# Editing a minibinder against a Fusobacterium protein

The target is a filamentous hemagglutinin N-terminal domain-containing protein from Fusobacterium.

Target sequence: PIVNVSTPNHRGISVNEFLEYNIGKEGQVLNNADNVGRSHLAGLIHANPNLAPNQAANLIVLQVNGSNRSQIEGYLEALSREKVDVILSNENGLYINNGGTINIKNFTTTTGKVSLKDGDIVGIDVEKGRIAIGPKGLDVSNANYVEFLSKTLELA

Starting binder: SPLVAFVSVTLADGDGVIPIELEIFNNDDDDDDDDDDYFILLRLYPSEGASPPNFSDVTKALKEALERSSAFSRYRFNFRFFRRR

The predicted pose of the binder on its target:
């Protein structure tokens, strides 16, 4: 599946809200491309209509507001001229098994709620939630860093 | 939030390395007599040439580092859960 990320704010942050956010074995592409591009997971993809030329996001925030944890069981790819930062937030937790990233600079998964002020992130407020990493893990090898920020952390 | 505990370890992986940091933060800035509220940060920094890690190796390396760390002696760690007892 393909997500056309929302228009970035004046600080270059694209804030995207979901009731549920899961990644299956086919993976998911975050379309941060201001021109047609070819993704590893989905092949040729049209430019994201939410992006003006040269106005791709420098940070994509994925904020899950529903009641179910996120199940991340495939690769998350950013279709982006330049590697982009991604924060995936779900206060109800995340399960990660057989995951990975493509073309993402810094990847954050968190059970904290992301707070913005004047278009900037001012904090991540962690009050609850578990991040669990299953036996098939997460391929971190393509990122500058991968981080997990949560109340509790379960490793295989 | 003030940092309460820190440990780091480095895995050799493929033609590279993966430094790993584990941190516990106090979510409350006072140190009163209530139970402290805390959260955990785990960060991995793969170098060029690193292969995808087996997370059992990550767990094993962290467990060994925690056994040597006095900063973490106040916490009982089940590697499924990091929390204050």
């Amino acid at each position: 599946p393909i997500v056309n990320v929302s228009t970035p704010n004046h600080r270059g942050i694209s804030v995207n809200e979901f009731l549920e956010y899961n990644i299956g074995k086919e993976g998911q592409v975050l379309n941060n491309a201001d021109n047609v591009g070819r993704s590893h997971l989905a092949g040729l993809i049209h430019a994201n209509p939410n992006l003006a030329p040269n106005q791709a996001a420098n940070l994509i925030v994925l904020q899950v507001n529903g009641s179910n944890r996120s199940q991340i069981e495939g690769y998350l790819e950013a279709l982006s001229r330049e590697k982009v930062d991604v924060i995936l937030s779900n206060e109800n937790g995340l399960y990660i098994n057989n995951g990975g990233t493509i073309n993402i600079k810094n990847f954050t998964t968190t059970t904290g709620k992301v707070s913005l002020k004047d278009g900037d992130i001012v904090g991540i407020d962690v009050e609850k939630g578990r991040i669990a990493i299953g036996p098939k893990g997460l391929d971190v090898s393509n990122a500058n860093y991968v981080e997990f920020l949560s109340k509790t952390l379960e490793l295989a | 939030s003030p940092l309460v505990a820190f440990v780091s370890v480095t895995l050799a992986d493929g033609d590279g390395v993966i430094p790993i940091e584990l941190e516990i933060f106090n979510n409350d800035d006072d140190d009163d007599d209530d139970d402290d509220d805390y959260f955990i940060l785990l960060r991995l920094y793969p170098s060029e040439g690193a292969s995808p890690p087996n997370f059992s190796d990550v767990t094993k390396a962290l467990k060994e580092a925690l056994e040597r760390s006095s900063a973490f002696s106040r916490y009982r760690f089940n590697f499924r859960f990091f929390r204050r007892r």

All structures and binding outcomes here are computed predictions, not measurements.

## Mutant 1

Would you expect methionine in place of Arg43 and isoleucine in place of Ala50 to destabilise the complex? Binder Arg43 lies against target Tyr145 and salt-bridges target Glu147; binder Ala50 grazes target Ser141.

Result: Yes, it is likely much destabilised. Met43 keeps the packing without the bridge, and Ile50 adds nothing. Polar contacts elsewhere also shift, leaving the cause uncertain.

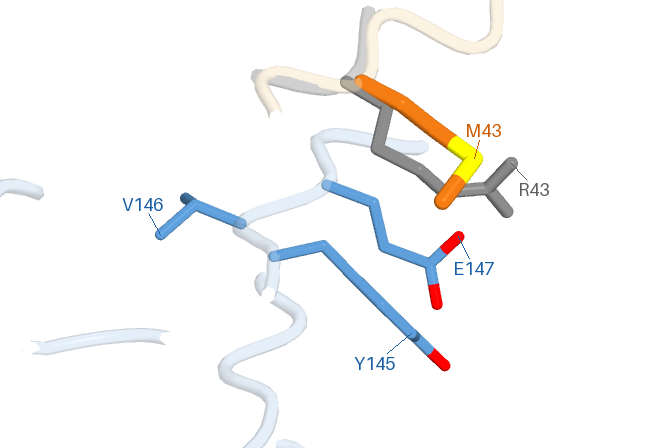
Methionine (orange) in place of binder Arg43 (gray), with target Tyr145 and Glu147 (blue). Each close-up shows one of several predicted models, with close polar atoms joined by dashes; some don't hold up in repeat predictions, and the text doesn't count them.

## Mutant 2

With serine in place of the salt-bridging Arg43 and tyrosine in place of Phe81, which lacks steady contact, how would the binder fare?

Result: Likely on par with the incumbent, which stays. Both new residues only skim the target, suggesting the bridge is dispensable.

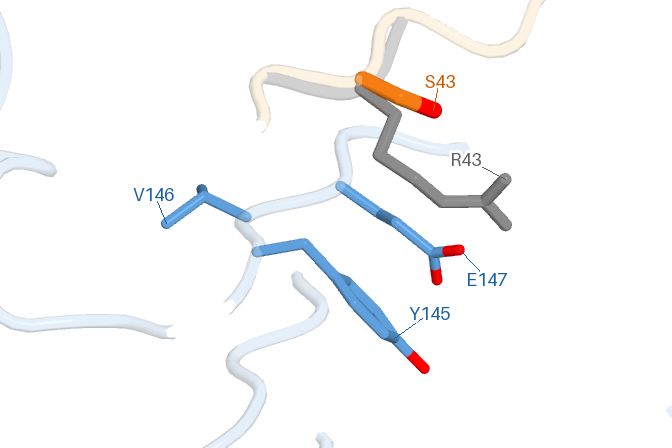
Serine in place of Arg43, with target Tyr145 and Glu147.

## Mutant 3

Suppose the binder has glutamate in place of Asn27, serine in place of Asp37, isoleucine in place of Leu41 and alanine in place of Ser51. Is it poorer? Asn27 hydrogen-bonds target Val126, Asp37 salt-bridges target Lys151, and Leu41 touches target Glu147 and Leu149.

Result: Yes, predicted to be far poorer. Both polar links vanish and Ile41 reaches only target Leu149; the losses may add up.

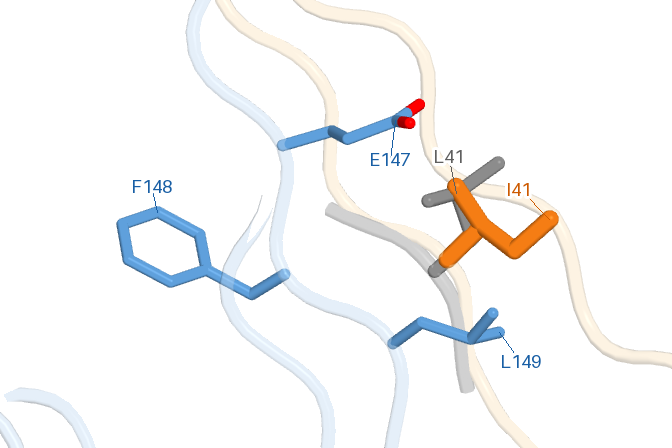
Isoleucine in place of Leu41, with target Glu147 and Leu149.

## Mutant 4

Does alanine in place of Leu42, Ser51 and Ser56, with isoleucine in place of Ala50, strengthen binding? Binder Leu42 nestles against target Phe148, Leu153 and Leu155.

Result: No, predicted binding gets much weaker. Ile50 meets target Ser141, but Ala42 keeps only its backbone hydrogen bond. Uncovering that hydrophobic patch plausibly contributes.

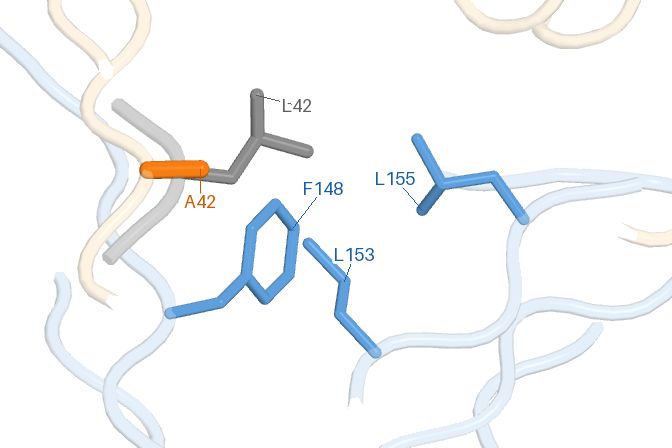
Alanine in place of Leu42, with target Phe148, Leu153 and Leu155.

## Mutant 5

With threonine in place of Ile40 and leucine in place of Phe55, is binding tightened or loosened? Binder Ile40 touches target Thr152 and Leu153; binder Phe55 covers target Ile133, Gly137 and Phe148.

Result: Greatly loosened, by the look of the model. No reliable docking emerges, perhaps because two hydrophobic contacts shrink together.

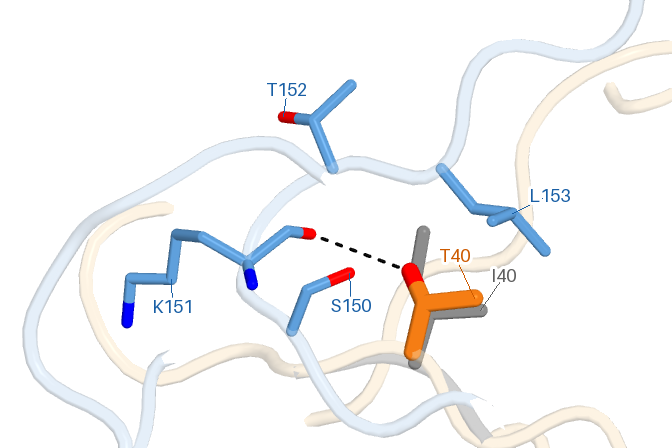
Threonine in place of Ile40, with target Thr152 and Leu153.

## Mutant 6

Would you expect arginine in place of Leu41, Leu44 and Ser51, with valine in place of Phe81, to destabilise the complex? The two binder leucines rest on target Glu147, Phe148 and Leu149.

Result: Yes, likely severely. The binder's placement becomes uncertain; charged side chains probably suit this largely hydrophobic stretch poorly.

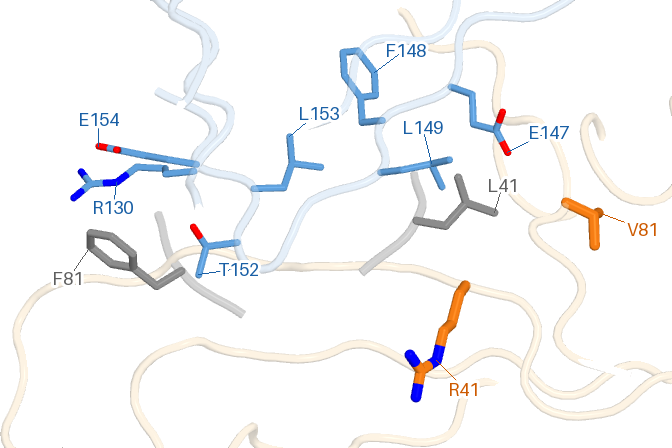
Arginine in place of Leu41 and valine in place of Phe81, with target Leu149 and Glu154.

## Mutant 7

Were the binder to carry arginine in place of Asp37, lysine in place of Arg43, glycine in place of Pro53 and alanine in place of Ser56, how would it fare? Asp37 and Arg43 form salt bridges, and Pro53 touches target Val140.

Result: Likely far worse than the incumbent. Lys43 preserves its bridge, but Arg37 cannot pair with positive target Lys151, and Gly53 loses the proline's packing. These losses may outweigh new hydrogen bonds elsewhere.

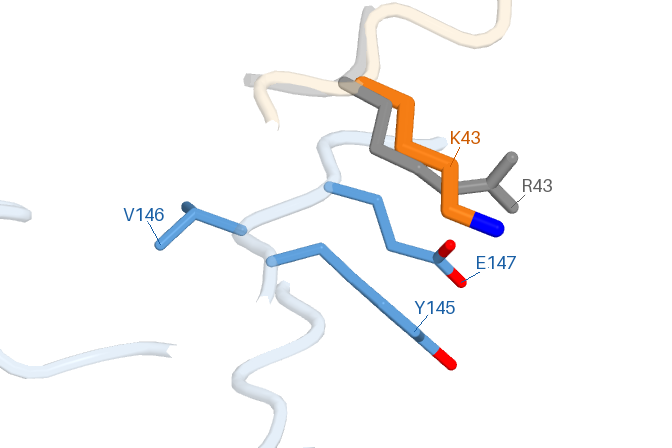
Lysine in place of Arg43, with target Tyr145 and Glu147.

## Mutant 8

Suppose the binder has tryptophan in place of Ile40, glutamine in place of Leu42, arginine in place of Ser51 and alanine in place of Pro53. Is it poorer? Ile40 and Leu42 both contact target Leu153.

Result: Yes, computed to be much poorer, with no dependable bound arrangement. Added bulk and polarity may disrupt the binder's pairing strand.

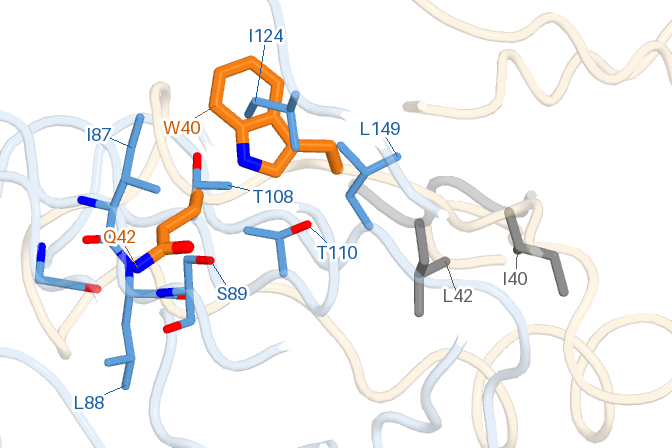
Tryptophan in place of Ile40 and glutamine in place of Leu42, overlaid on the earlier pose, with target Ile124 and Leu149.

## Mutant 9

Do arginine in place of Asn27 and Phe55, valine in place of Ile40 and methionine in place of Phe81 strengthen binding? Phe55 reaches from a binder helix to target Ile133 and Phe148.

Result: No, modelled binding is far weaker. The binder finds no convincing position, possibly because charge replaces a ring at a hydrophobic site.

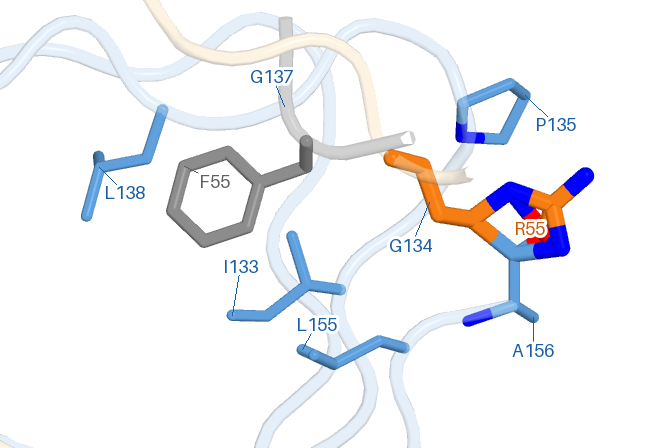
Arginine in place of Phe55, with target Ile133 and Gly137.

## Mutant 10

With glycine in place of Pro46 and leucine in place of Phe82, is binding tightened or loosened? Pro46, in a binder loop, touches target Val140 and Ser141; binder Phe82 has no steady partner.

Result: Loosened, the prediction suggests. Gly46 trades that packing for a backbone bond to target Asn144, while Leu82 only brushes the target. A floppier loop may contribute.

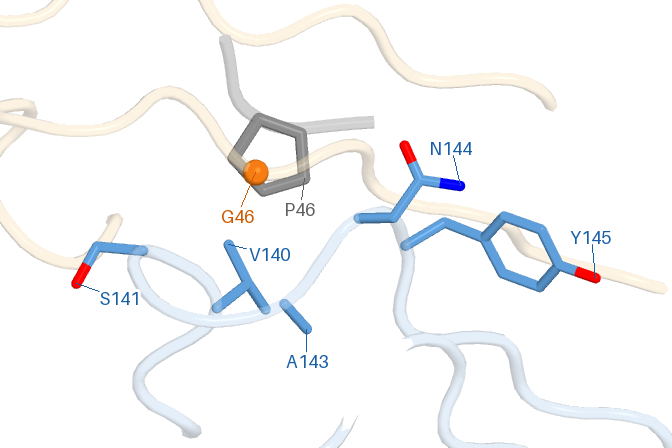
Glycine in place of Pro46, with target Val140, Ser141 and Asn144.

## Mutant 11

Would you expect tryptophan in place of Phe55 and valine in place of Phe79 to destabilise the complex? Binder Phe55 covers target Ile133, Gly137 and Phe148; binder Phe79 grazes target Leu153 and Leu155.

Result: No, it is likely stabilised, and both edits enter the incumbent. Trp55 retains the packing and hydrogen-bonds the backbone of target Leu138, Val79 makes little contact, and binder Thr59 settles against target Ala156. Tryptophan's ring NH, a donor phenylalanine lacks, may explain the gain, though neither edit is tested alone.

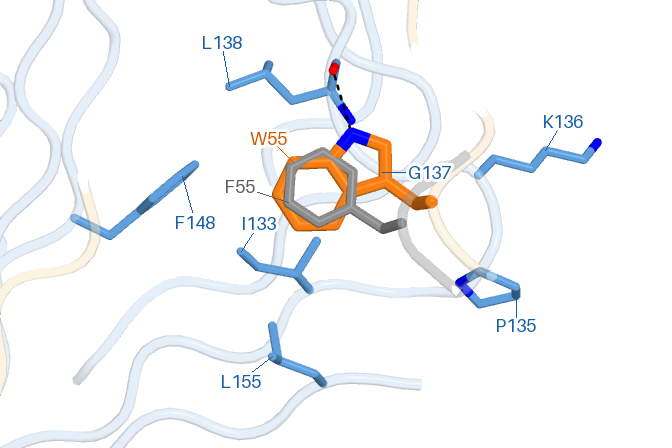
Tryptophan in place of Phe55, with target Ile133, Leu138 and Phe148.

## Mutant 12

How would the binder fare with methionine in place of Phe39, asparagine in place of Leu41, lysine in place of Arg43 and leucine in place of Trp55? Phe39 and Leu41 share target Leu149, and Trp55 bonds to target Leu138.

Result: Likely far worse than the incumbent, without a trustworthy docking. Losing two rings and making position 41 polar probably removes too much packing.

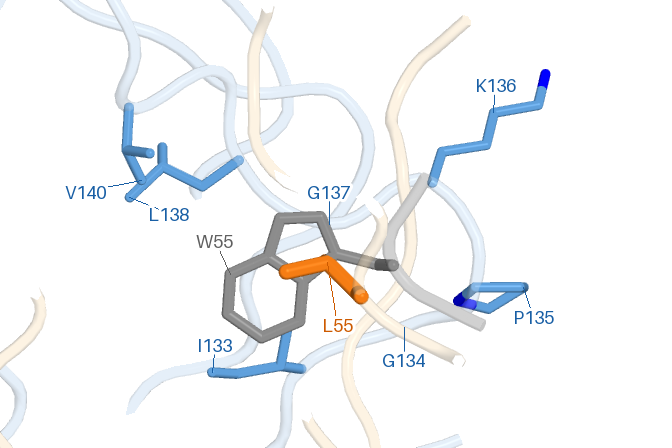
Leucine in place of Trp55, overlaid on the earlier pose, with target Ile133 and Leu138.

## Mutant 13

Suppose the binder has isoleucine in place of Leu42, asparagine in place of Tyr45, tyrosine in place of Phe77 and tryptophan in place of Phe81. Is it poorer? The originals touch target Phe148, Tyr145, Thr152 (faintly) and Leu155, respectively.

Result: Yes, predicted to be poorer. Those contacts survive and others appear, but binder Ile40 and Thr59 lose some of theirs. This mixed picture offers no clear explanation.

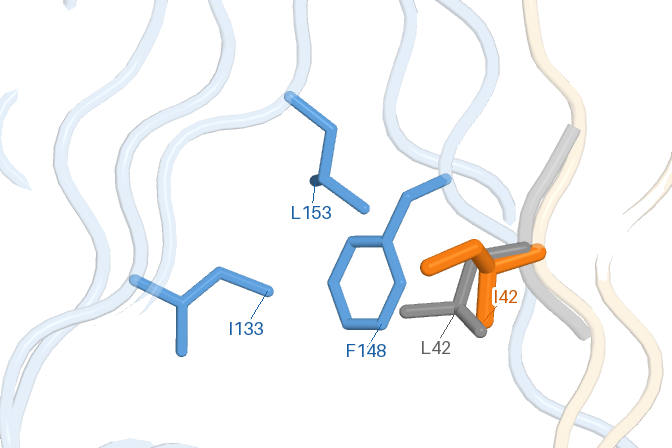
Isoleucine in place of Leu42, with target Phe148 and Leu153.

## Mutant 14

Does alanine in place of Leu42 and Arg80, with glutamate in place of Leu44 and Pro46, strengthen binding? Both binder leucines contact target Phe148, Pro46 touches target Val140, and Arg80 salt-bridges target Glu154.

Result: No, binding is expected to weaken sharply. The complex is poorly defined, plausibly because hydrophobic cover gives way to gaps and charges.

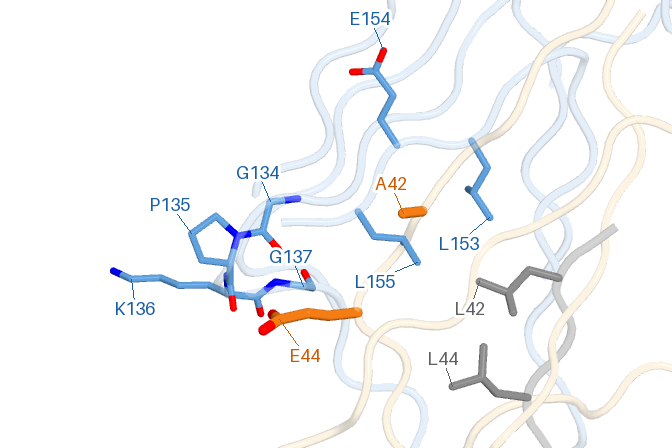
Glutamate in place of Leu44 and alanine in place of Leu42, overlaid on the earlier pose, with target Gly137 and Leu153.

## Mutant 15

With alanine in place of Arg43 and arginine in place of Phe82, is binding tightened or loosened? Binder Arg43 bridges to target Glu147; in the incumbent, Phe82 lies against target Glu154 and pairs backbones with target Leu155.

Result: Greatly loosened in the prediction, with no reliable placement. The contacts do not explain this, since serine is tolerated at position 43 in mutant 2.

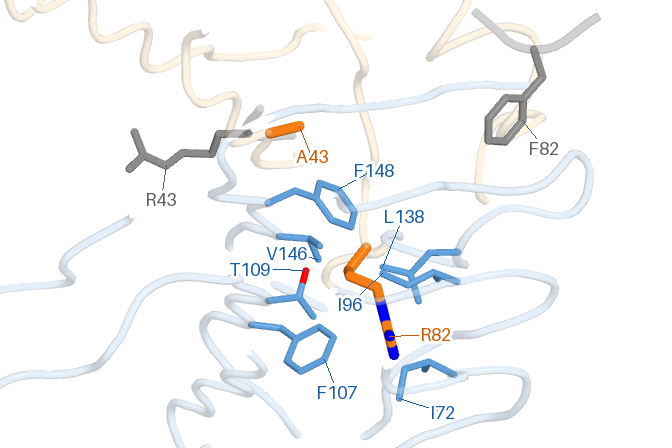
Arginine in place of Phe82 and alanine in place of Arg43, overlaid on the earlier pose, with target Val146 and Phe148.

## Mutant 16

Would you expect phenylalanine in place of Ile40 and arginine in place of Leu42 to destabilise the complex? Both binder residues pair with the target's backbone and touch its Leu153.

Result: Yes, likely by a wide margin. No credible bound position remains; crowding and buried charge are plausible causes.

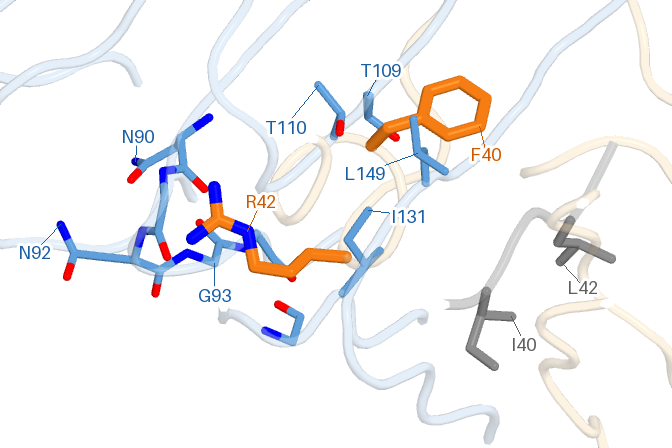
Arginine in place of Leu42 and phenylalanine in place of Ile40, overlaid on the earlier pose, with target Arg130 and Leu149.

## Mutant 17

Were the binder to carry serine in place of Asp32, glycine in place of Ser51, leucine in place of Asn78 and arginine in place of Phe82, how would it fare? Asp32 and Ser51 make little or no contact; Asn78 and Phe82 pair backbones with target Leu153 and Leu155.

Result: Likely better than the incumbent, and all four edits carry forward. The backbone bonds persist, and binder Trp55 gains packing against target Leu138. Arg82 may complement the charge of target Glu154, but no salt bridge appears and mutant 15 shares this edit, so the cause stays open.

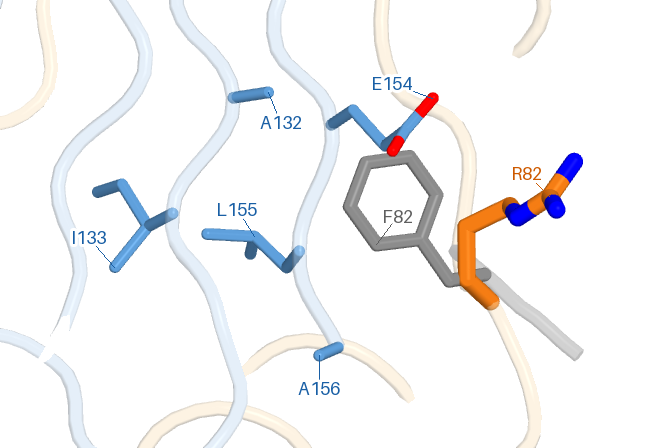
Arginine in place of Phe82, with target Glu154 and Leu155.

## Mutant 18

Suppose the binder has lysine in place of Leu41, glutamate in place of Leu42, aspartate in place of Leu44 and glycine in place of Pro53. Is it poorer? Together the originals cover target Val140, Phe148, Leu149 and Leu153.

Result: Yes, predicted to be far poorer, with no settled docking. Burying charges against these nonpolar side chains is probably costly.

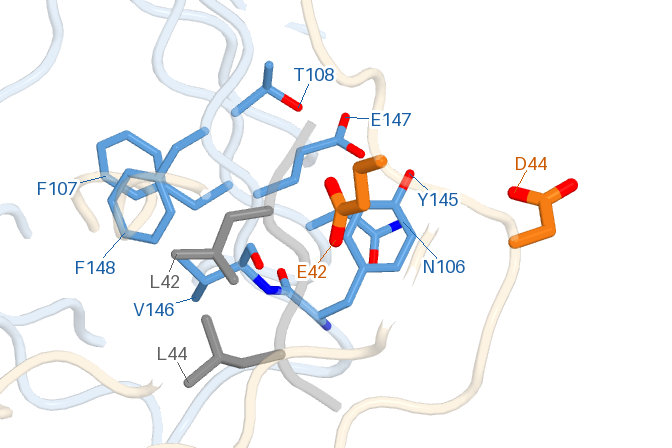
Glutamate in place of Leu42 and aspartate in place of Leu44, overlaid on the earlier pose, with target Val146 and Phe148.

## What does this target want?

The best predicted design combines the edits of mutants 11 and 17: SPLVAFVSVTLADGDGVIPIELEIFNNDDDDSDDDDDYFILLRLYPSEGAGPPNWSDVTKALKEALERSSAFSRYRFLVRFRRRR

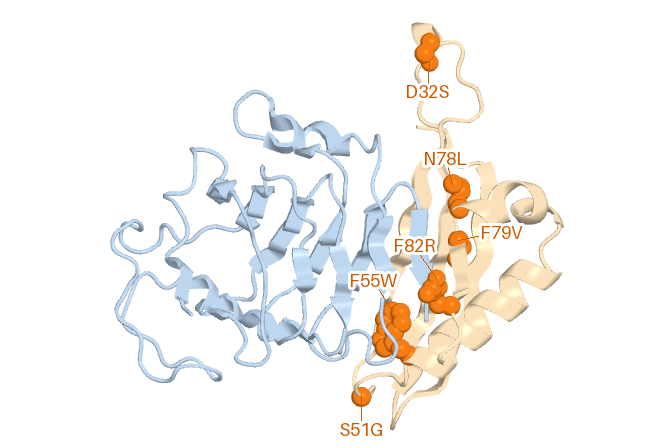
The final complex, with the target pale blue, the binder pale orange and changed side chains as orange spheres.

The predictions favor a binder strand paired with the backbone of target Val146, Phe148 and Ser150. Its side chains are hydrophobic: Phe39, Ile40, Leu41, Leu42 and Leu44. Binder Pro46 and Pro53 cover target Val140, while a large aromatic at binder position 55, tryptophan in the best design, meets target Ile133 and Phe148 and can bond to target Leu138.

Binder positions 78, 80 and 82 add backbone bonds to target Leu153 and Leu155. Binder Asp37, Arg43 and Arg80 supply salt bridges, though that of Arg43 appears dispensable in one mutant.

The predictions disfavor charge, polarity or large size changes at the strand's hydrophobic positions, glycine in place of those prolines, and leucine or arginine at position 55. Every mutant combines edits, so these preferences remain inferences.